Engineer: The target is the UPF0231 protein in the hemN 3' region, from Mannheimia haemolytica.

Target sequence: MEYQFTHSIHGVVAKCSMDHEAFARWLNAEITENPSQLAPIFAEIEKCRAAFPNHYECVFEGREYSLYFDYDEVMAKANNLDAAFDDEEMEEGFQFYNEESIAFCGLDDFEKFLKAYQHFVQTYH

Starting nanobody, numbered sequentially along the chain: EVQLLESGGGLVQPGGSLRLSCAASGFRFSLKAMSWVRQAPGKGPEWVSGINSDGSSTYYARSVEGRFTISRDNSKNTLYLQMNSLRAEDTAVYYCAKLFGIPSNRRLYGISHRGQGTLVTVSS

Backbone model:
Amino acid sequence: MEYQFTHSIHGVVAKCSMDHEAFARWLNAEITENPSQLAPIFAEIEKCRAAFPNHYECVFEGREYSLYFDYDEVMAKANNLDAAFDDEEMEEGFQFYNEESIAFCGLDDFEKFLKAYQHFVQTYH
Amino acid sequence: EVQLLESGGGLVQPGGSLRLSCAASGFRFSLKAMSWVRQAPGKGPEWVSGINSDGSSTYYARSVEGRFTISRDNSKNTLYLQMNSLRAEDTAVYYCAKLFGIPSNRRLYGISHRGQGTLVTVSS
Repeated sequence: MEYQFTHSIHGVVAKCSMDHEAFARWLNAEITENPSQLAPIFAEIEKCRAAFPNHYECVFEGREYSLYFDYDEVMAKANNLDAAFDDEEMEEGFQFYNEESIAFCGLDDFEKFLKAYQHFVQTYH
Repeated sequence: EVQLLESGGGLVQPGGSLRLSCAASGFRFSLKAMSWVRQAPGKGPEWVSGINSDGSSTYYARSVEGRFTISRDNSKNTLYLQMNSLRAEDTAVYYCAKLFGIPSNRRLYGISHRGQGTLVTVSS
């Protein structure tokens, strides 16, 4: 996963590589205006590590995007995808998602992303 | 890098059988749920079957239940789909998919990776 942070007139903006754009969208939508929400996320990263290789899962529901932890993987997903799926629609309407609506990475790569964001904010606040 | 390589597709008559295989690498296969997805010509993708990480739970679309069997060999990092009593409507490209989370009977939380697919043609 590759990422950049920049300043805009309204705060920090994250961008991620094509395969990981949903992580940047999640950060921009859910965290940049309320960065105190990172503390419980780092706590869950540590719980995932402590449980591994045993199963551990957690969800952080946001307004527009949610985070899902499962074993040593992280998923960011747009909430409107959940509204489009039920049992009947999933069998008939399944499709591969674009990277703006859903993305996946390893737990370690996700933690690096978040720490790079924190460092950027602390350095250029 | 996650790699998924499907094989075993081909031409078969109605009522026939095929066994698909998927060789997985670049991730801890034994810790991940897996799925088969198919896409018929001119149609959207269709979920076919799913299996949890240790193989203790299997899930099937209604259209294939009783005819298809998903299985896995974690010692060989290989996913399988045994397809019996094949019908013309089973004609599709079949994709091996690595899932995020534990699959439900009819729910997918997301396909994190898929292979390039193997073509199954059921025709007389």

All structures and binding outcomes here are computed predictions, not laboratory measurements.

The first variant changes the binder's arginine 28 to phenylalanine in CDR1, and lysine 98 to alanine and isoleucine 102 to asparagine in CDR3. Does it bind more poorly than the start, as my colleague thinks?

Analyst: Yes, the prediction agrees. Neither design docks reliably, so contacts cannot explain why. The start remains the parent sequence.

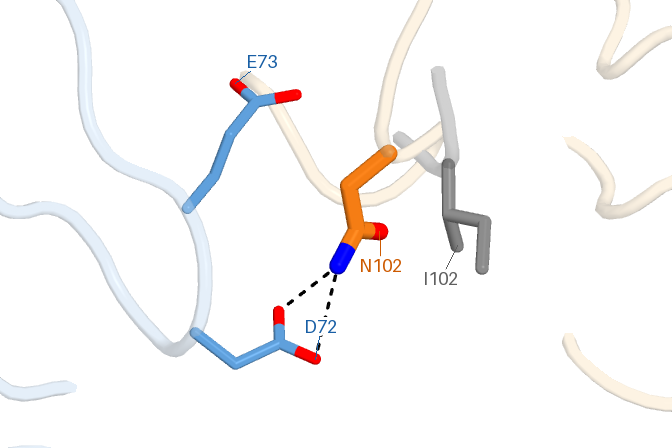
Isoleucine 102 (gray) to asparagine (orange), with target Asp72 and Glu73 (blue) and the old binder overlaid on the new pose. In every panel, a dashed line is a polar contact in that particular model; some don't hold up in repeat predictions, and the text doesn't count them.

Engineer: Does phenylalanine 100 to histidine, in CDR3, improve binding?

Analyst: No, predicted binding worsens. Placement is again uncertain, though the position may prefer a less polar ring.

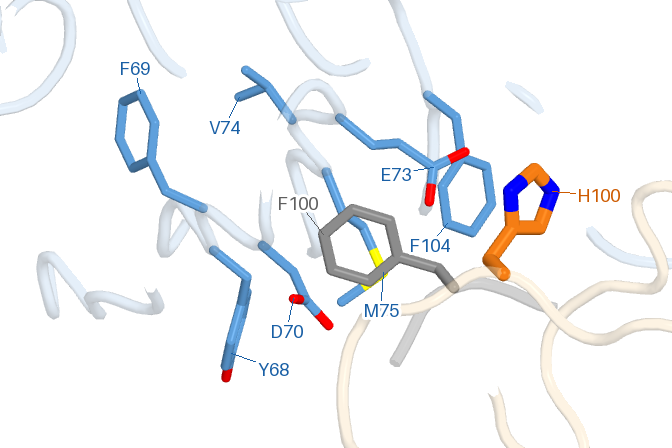
Phenylalanine 100 to histidine, with target Tyr68, Met75 and Phe104.

Engineer: How would you categorise leucine 108 to arginine, in CDR3: affinity-enhancing, reducing or neutral?

Analyst: Strongly enhancing in the prediction, and this becomes the parent sequence. The binder now has a defined pose, with Arg108 forming a salt bridge to target Glu57 and resting against Tyr68. Arginine probably suits this spot by combining a long packing surface with a charged tip.

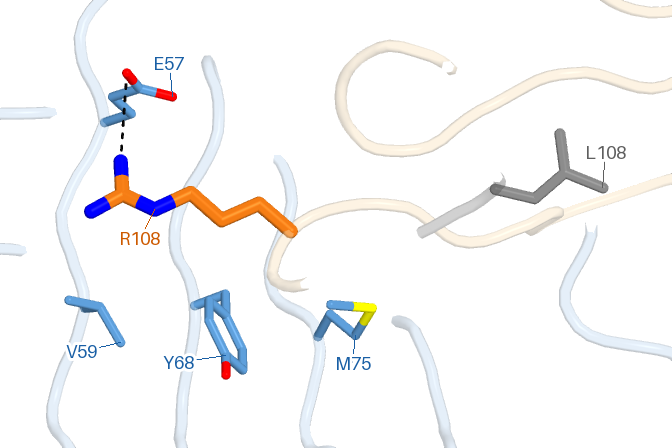
Leucine 108 to arginine, with target Glu57 and Tyr68 and the old binder overlaid on the new pose.

Engineer: CDR3's Tyr109 grazes target Met75, Lys77 and Met90. If we change tyrosine 109 to tryptophan, does the binder hold on differently?

Analyst: Yes, it is predicted to hold better, so the substitution is kept. Trp109 lies against target Gly93 and Phe94, where its larger ring likely covers more of the helix. Binder Arg62 gains a salt bridge to target Glu91, while Arg108 loses its bridge to Glu57, which therefore seems dispensable.

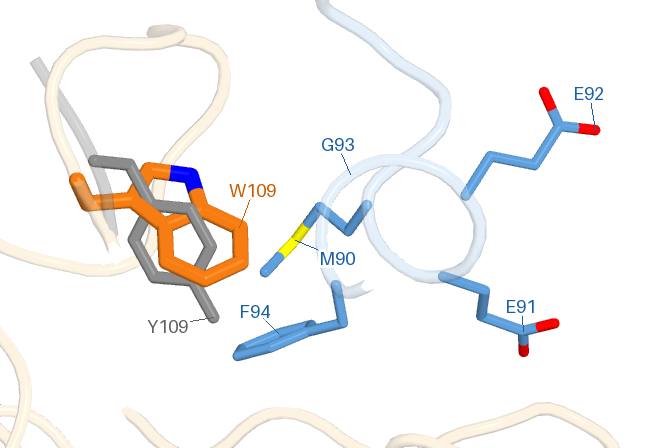
Tyrosine 109 to tryptophan, with target Met90, Gly93 and Phe94.

Engineer: Binder Phe100 now nestles among target strand residues, including Tyr68, Phe69, Val74, Met75 and Phe104. Does phenylalanine 100 to tyrosine improve or worsen binding?

Analyst: It worsens predicted binding. Tyrosine adds hydrogen bonds to target Glu57 and the Phe69 backbone but stops packing against Asp70 and Val74. Together with the histidine result, this suggests the site prefers a nonpolar ring.

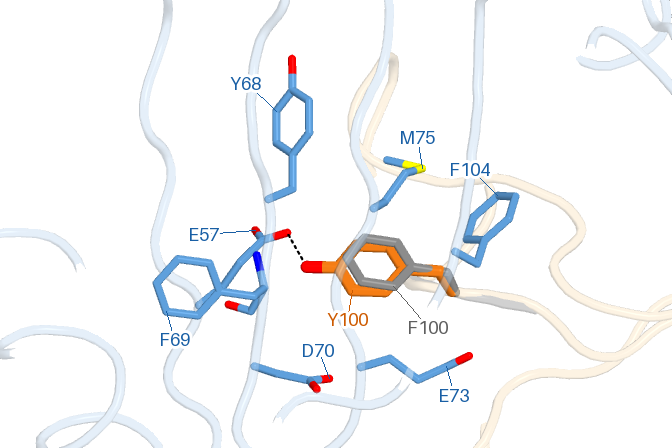
Phenylalanine 100 to tyrosine, with target Glu57, Tyr68 and Phe69.

Engineer: CDR1's Arg28 rests on target Phe52. Is arginine 28 to valine an upgrade?

Analyst: More of a sidegrade, as modelled, so the parent sequence stands. The shorter valine only brushes Phe52, suggesting that arginine's contact contributes little.

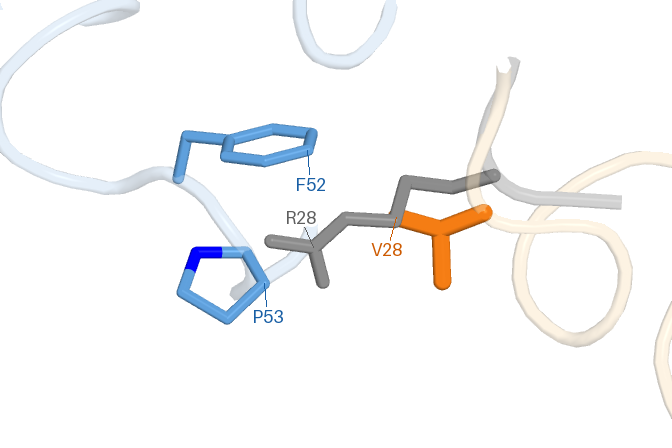
Arginine 28 to valine, with target Phe52 and Pro53.

Engineer: CDR3's Leu99 just reaches target Glu73. My colleague expects leucine 99 to valine to weaken binding. Is that so?

Analyst: Yes, predicted binding is weaker. Valine has no lasting target contact, and binder Arg107 stops packing against target Asp82. Branching close to the backbone may alter the loop's shape, but the contacts don't settle it.

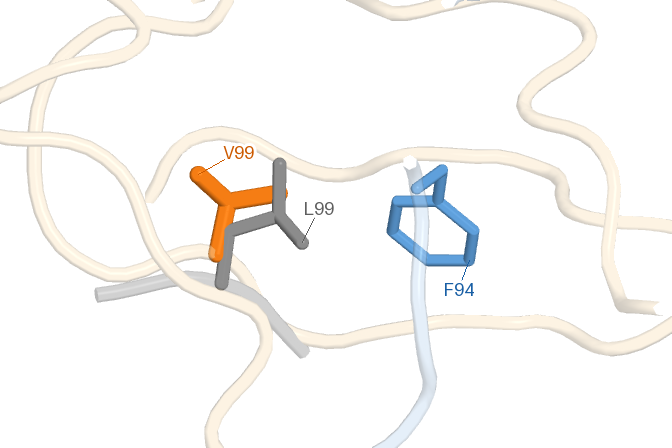
Leucine 99 to valine, with target Phe94.

Engineer: CDR1's Leu31 sits against target Phe52 and Tyr71. Does leucine 31 to serine improve binding?

Analyst: No, computed binding is worse. Serine keeps Tyr71 but loses Phe52, probably being too small and polar to span these two aromatic loop residues.

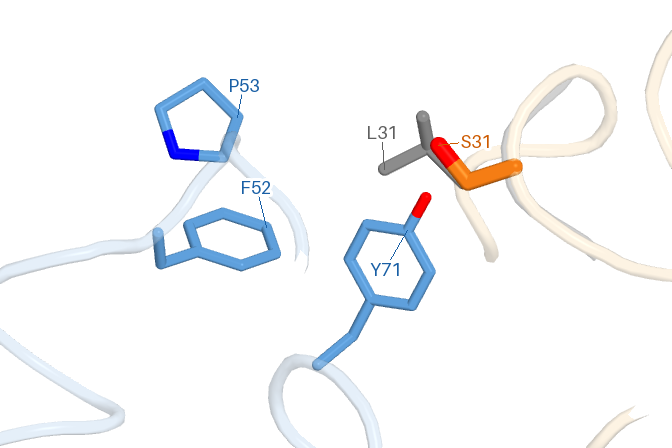
Leucine 31 to serine, with target Phe52 and Tyr71.

Engineer: In CDR3, Gly101 skims target Asp70, Asn105 has no regular partner, and Trp109 covers Gly93 and Phe94. Categorise this combination: glycine 101 to phenylalanine, asparagine 105 to histidine and tryptophan 109 to phenylalanine.

Analyst: It sharply reduces predicted affinity, and the binder can no longer be placed reliably. Crowding at 101 or a smaller ring at 109 could contribute, but no substitution can be singled out.

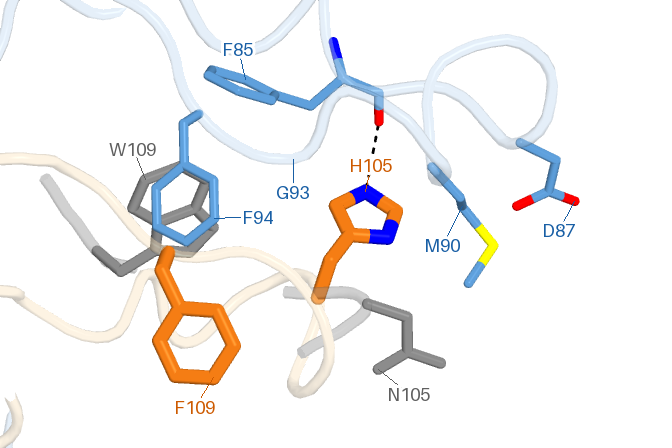
Tryptophan 109 to phenylalanine and asparagine 105 to histidine, with target Asp87, Met90 and Phe94.

Engineer: CDR1's Ser35 brushes target Phe94, and CDR3's Ser104 brushes Met90. Binder Arg107 hydrogen-bonds through its backbone to target Lys77, and both packs against Asp82 and bonds to its backbone. With serine 35 to glycine, serine 104 to asparagine and arginine 107 to lysine, does the hold change?

Analyst: Not really, by prediction, and the parent sequence stays. Both faint contacts disappear, as does the bond to Asp82. Lysine keeps the Lys77 bond and Asp82 packing, so it seems an adequate stand-in.

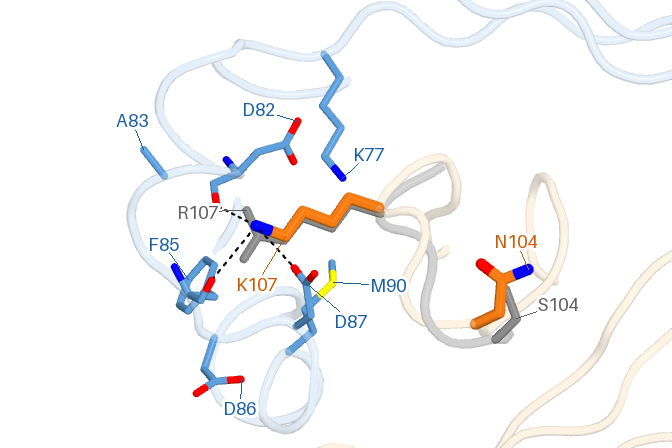
Arginine 107 to lysine and serine 104 to asparagine, with target Lys77, Asp82 and Met90.

Engineer: Take serine 53 to glycine in CDR2, with asparagine 105 to serine and arginine 106 to aspartate in CDR3. None of the old residues consistently touches the target. Does binding improve or worsen?

Analyst: It improves in the prediction, and all three enter the parent sequence. The new residues also lack stable contacts, though the binder's Gly101 backbone gains a hydrogen bond to target Asp70 and the Arg62 bridge disappears. Both changes also occur in variants that don't improve, so the contacts leave this gain unexplained.

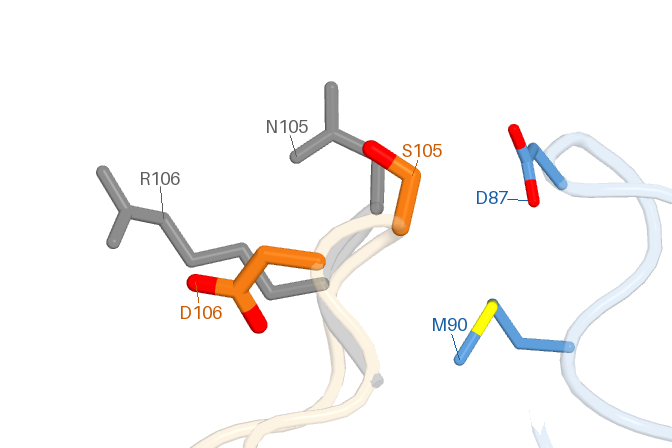
Arginine 106 to aspartate and asparagine 105 to serine, with target Asp87 and Met90.

Engineer: Binder Arg107 now engages target Lys77, Asp82 and the Asp86 backbone. Is arginine 107 to leucine an upgrade?

Analyst: No, a large predicted downgrade. Leucine keeps none of those contacts, the pose shifts, and binder Arg108 leaves target Val59 and Tyr68. Since lysine seems tolerated, this acidic stretch probably favors a long, positive side chain.

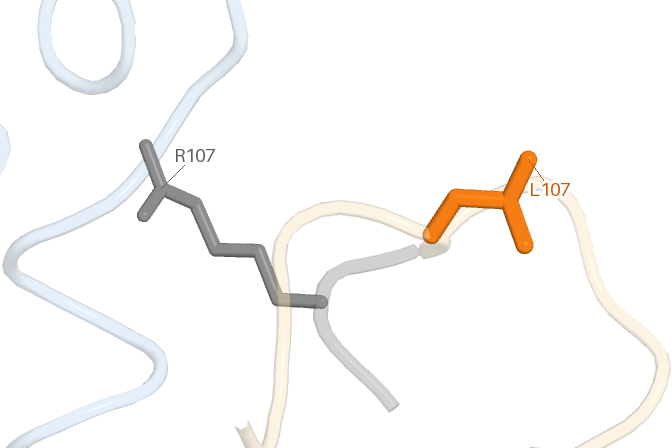
Arginine 107 to leucine, with the old binder overlaid on the new pose.

Engineer: CDR3's Ser105 has no stable target partner. My colleague thinks the serine 105 to arginine variant binds more poorly. Do you agree?

Analyst: No, predicted binding is comparable, and serine stays. Arginine only grazes target Asp87, apparently too loosely for the opposite charges to help.

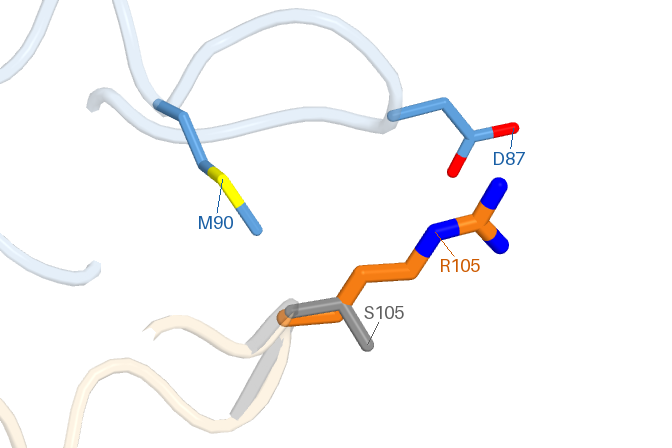
Serine 105 to arginine, with target Asp87 and Met90.

Engineer: CDR3's Gly110 lightly contacts target Met75, Tyr97 and Phe104. Does glycine 110 to arginine improve binding?

Analyst: No, predicted binding is far worse. Arginine packs against target Met75 and Ile102 and forms a salt bridge with Asp82, but sits near the positive Lys77. Binder Arg107 loses its hold on Lys77 and Asp82. Crowding and repulsion likely outweigh the new contacts.

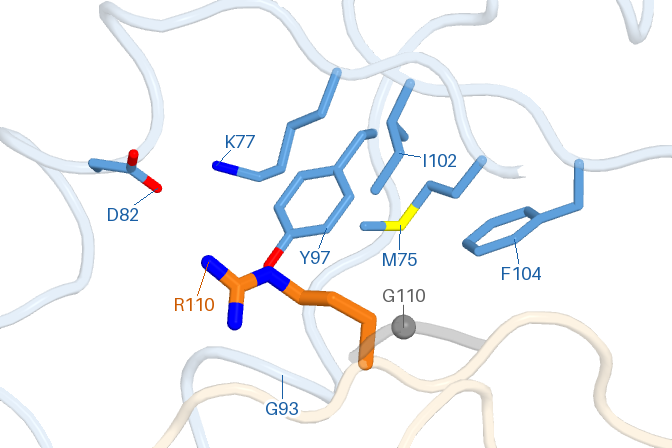
Glycine 110 to arginine, with target Met75, Lys77 and Asp82.

Engineer: CDR3's Lys98 forms a salt bridge with target Glu73. Is lysine 98 to asparagine affinity-enhancing, reducing or neutral?

Analyst: Strongly reducing, as computed, and no dependable pose remains. Short, neutral asparagine cannot replace the charge pair, which probably anchors the loop. The poorer variant containing alanine here fits that reading, though it has other substitutions too.

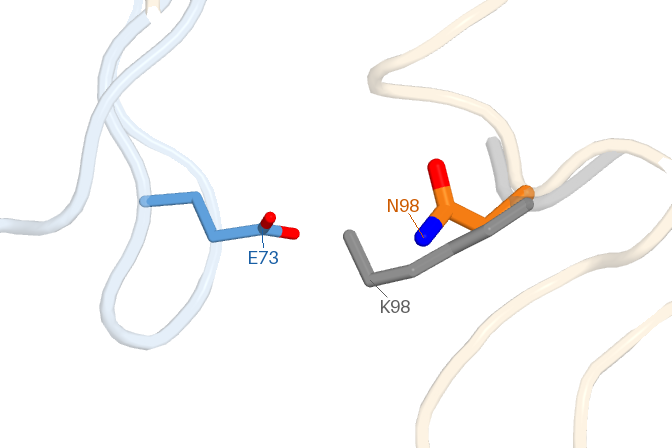
Lysine 98 to asparagine, with target Glu73 and the variant overlaid on the earlier pose.

Engineer: Which design ranks best overall?

Analyst: The one combining serine 53 to glycine, asparagine 105 to serine, arginine 106 to aspartate, leucine 108 to arginine and tyrosine 109 to tryptophan. It is predicted to bind far better than the start, with moderate confidence in its interface.

Final sequence: EVQLLESGGGLVQPGGSLRLSCAASGFRFSLKAMSWVRQAPGKGPEWVSGINGDGSSTYYARSVEGRFTISRDNSKNTLYLQMNSLRAEDTAVYYCAKLFGIPSSDRRWGISHRGQGTLVTVSS

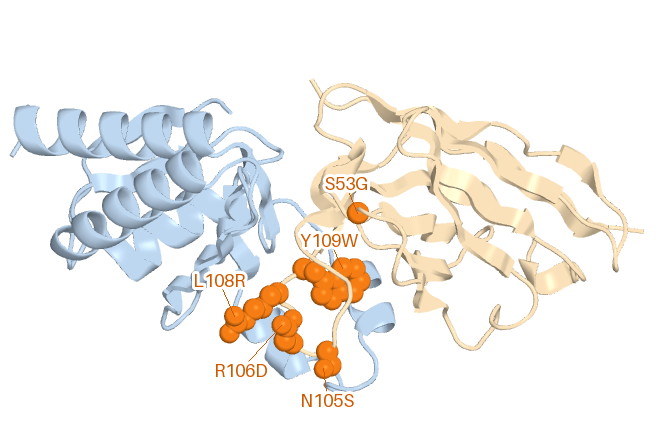
The final complex, with the target pale blue, the binder pale orange and side chains that differ from the start as orange spheres.

Engineer: What does this target want from a binder?

Analyst: The predictions favor an interface led by CDR3: nonpolar Phe100 against the target's strands, and broad Trp109 against helical Met90 and Phe94. Around these they favor long, positive side chains, with Lys98 pairing with target Glu73, arginine or lysine at 107 beside Asp82, and Arg108 lying on Val59 and Tyr68.

In CDR1, hydrophobic Leu31 spans target Phe52 and Tyr71. Binder Lys32 pairs with target Asp72 and Glu73, while framework Trp47 and CDR3's Ile111 meet target Phe94, though no variant tests those three binder positions.

The predictions disfavor polar rings at 100, valine at 99, serine at 31, a bulky positive residue at 110, and losing the charge at 98 or 107. An added hydrogen bond or salt bridge does not appear to pay when it displaces these contacts.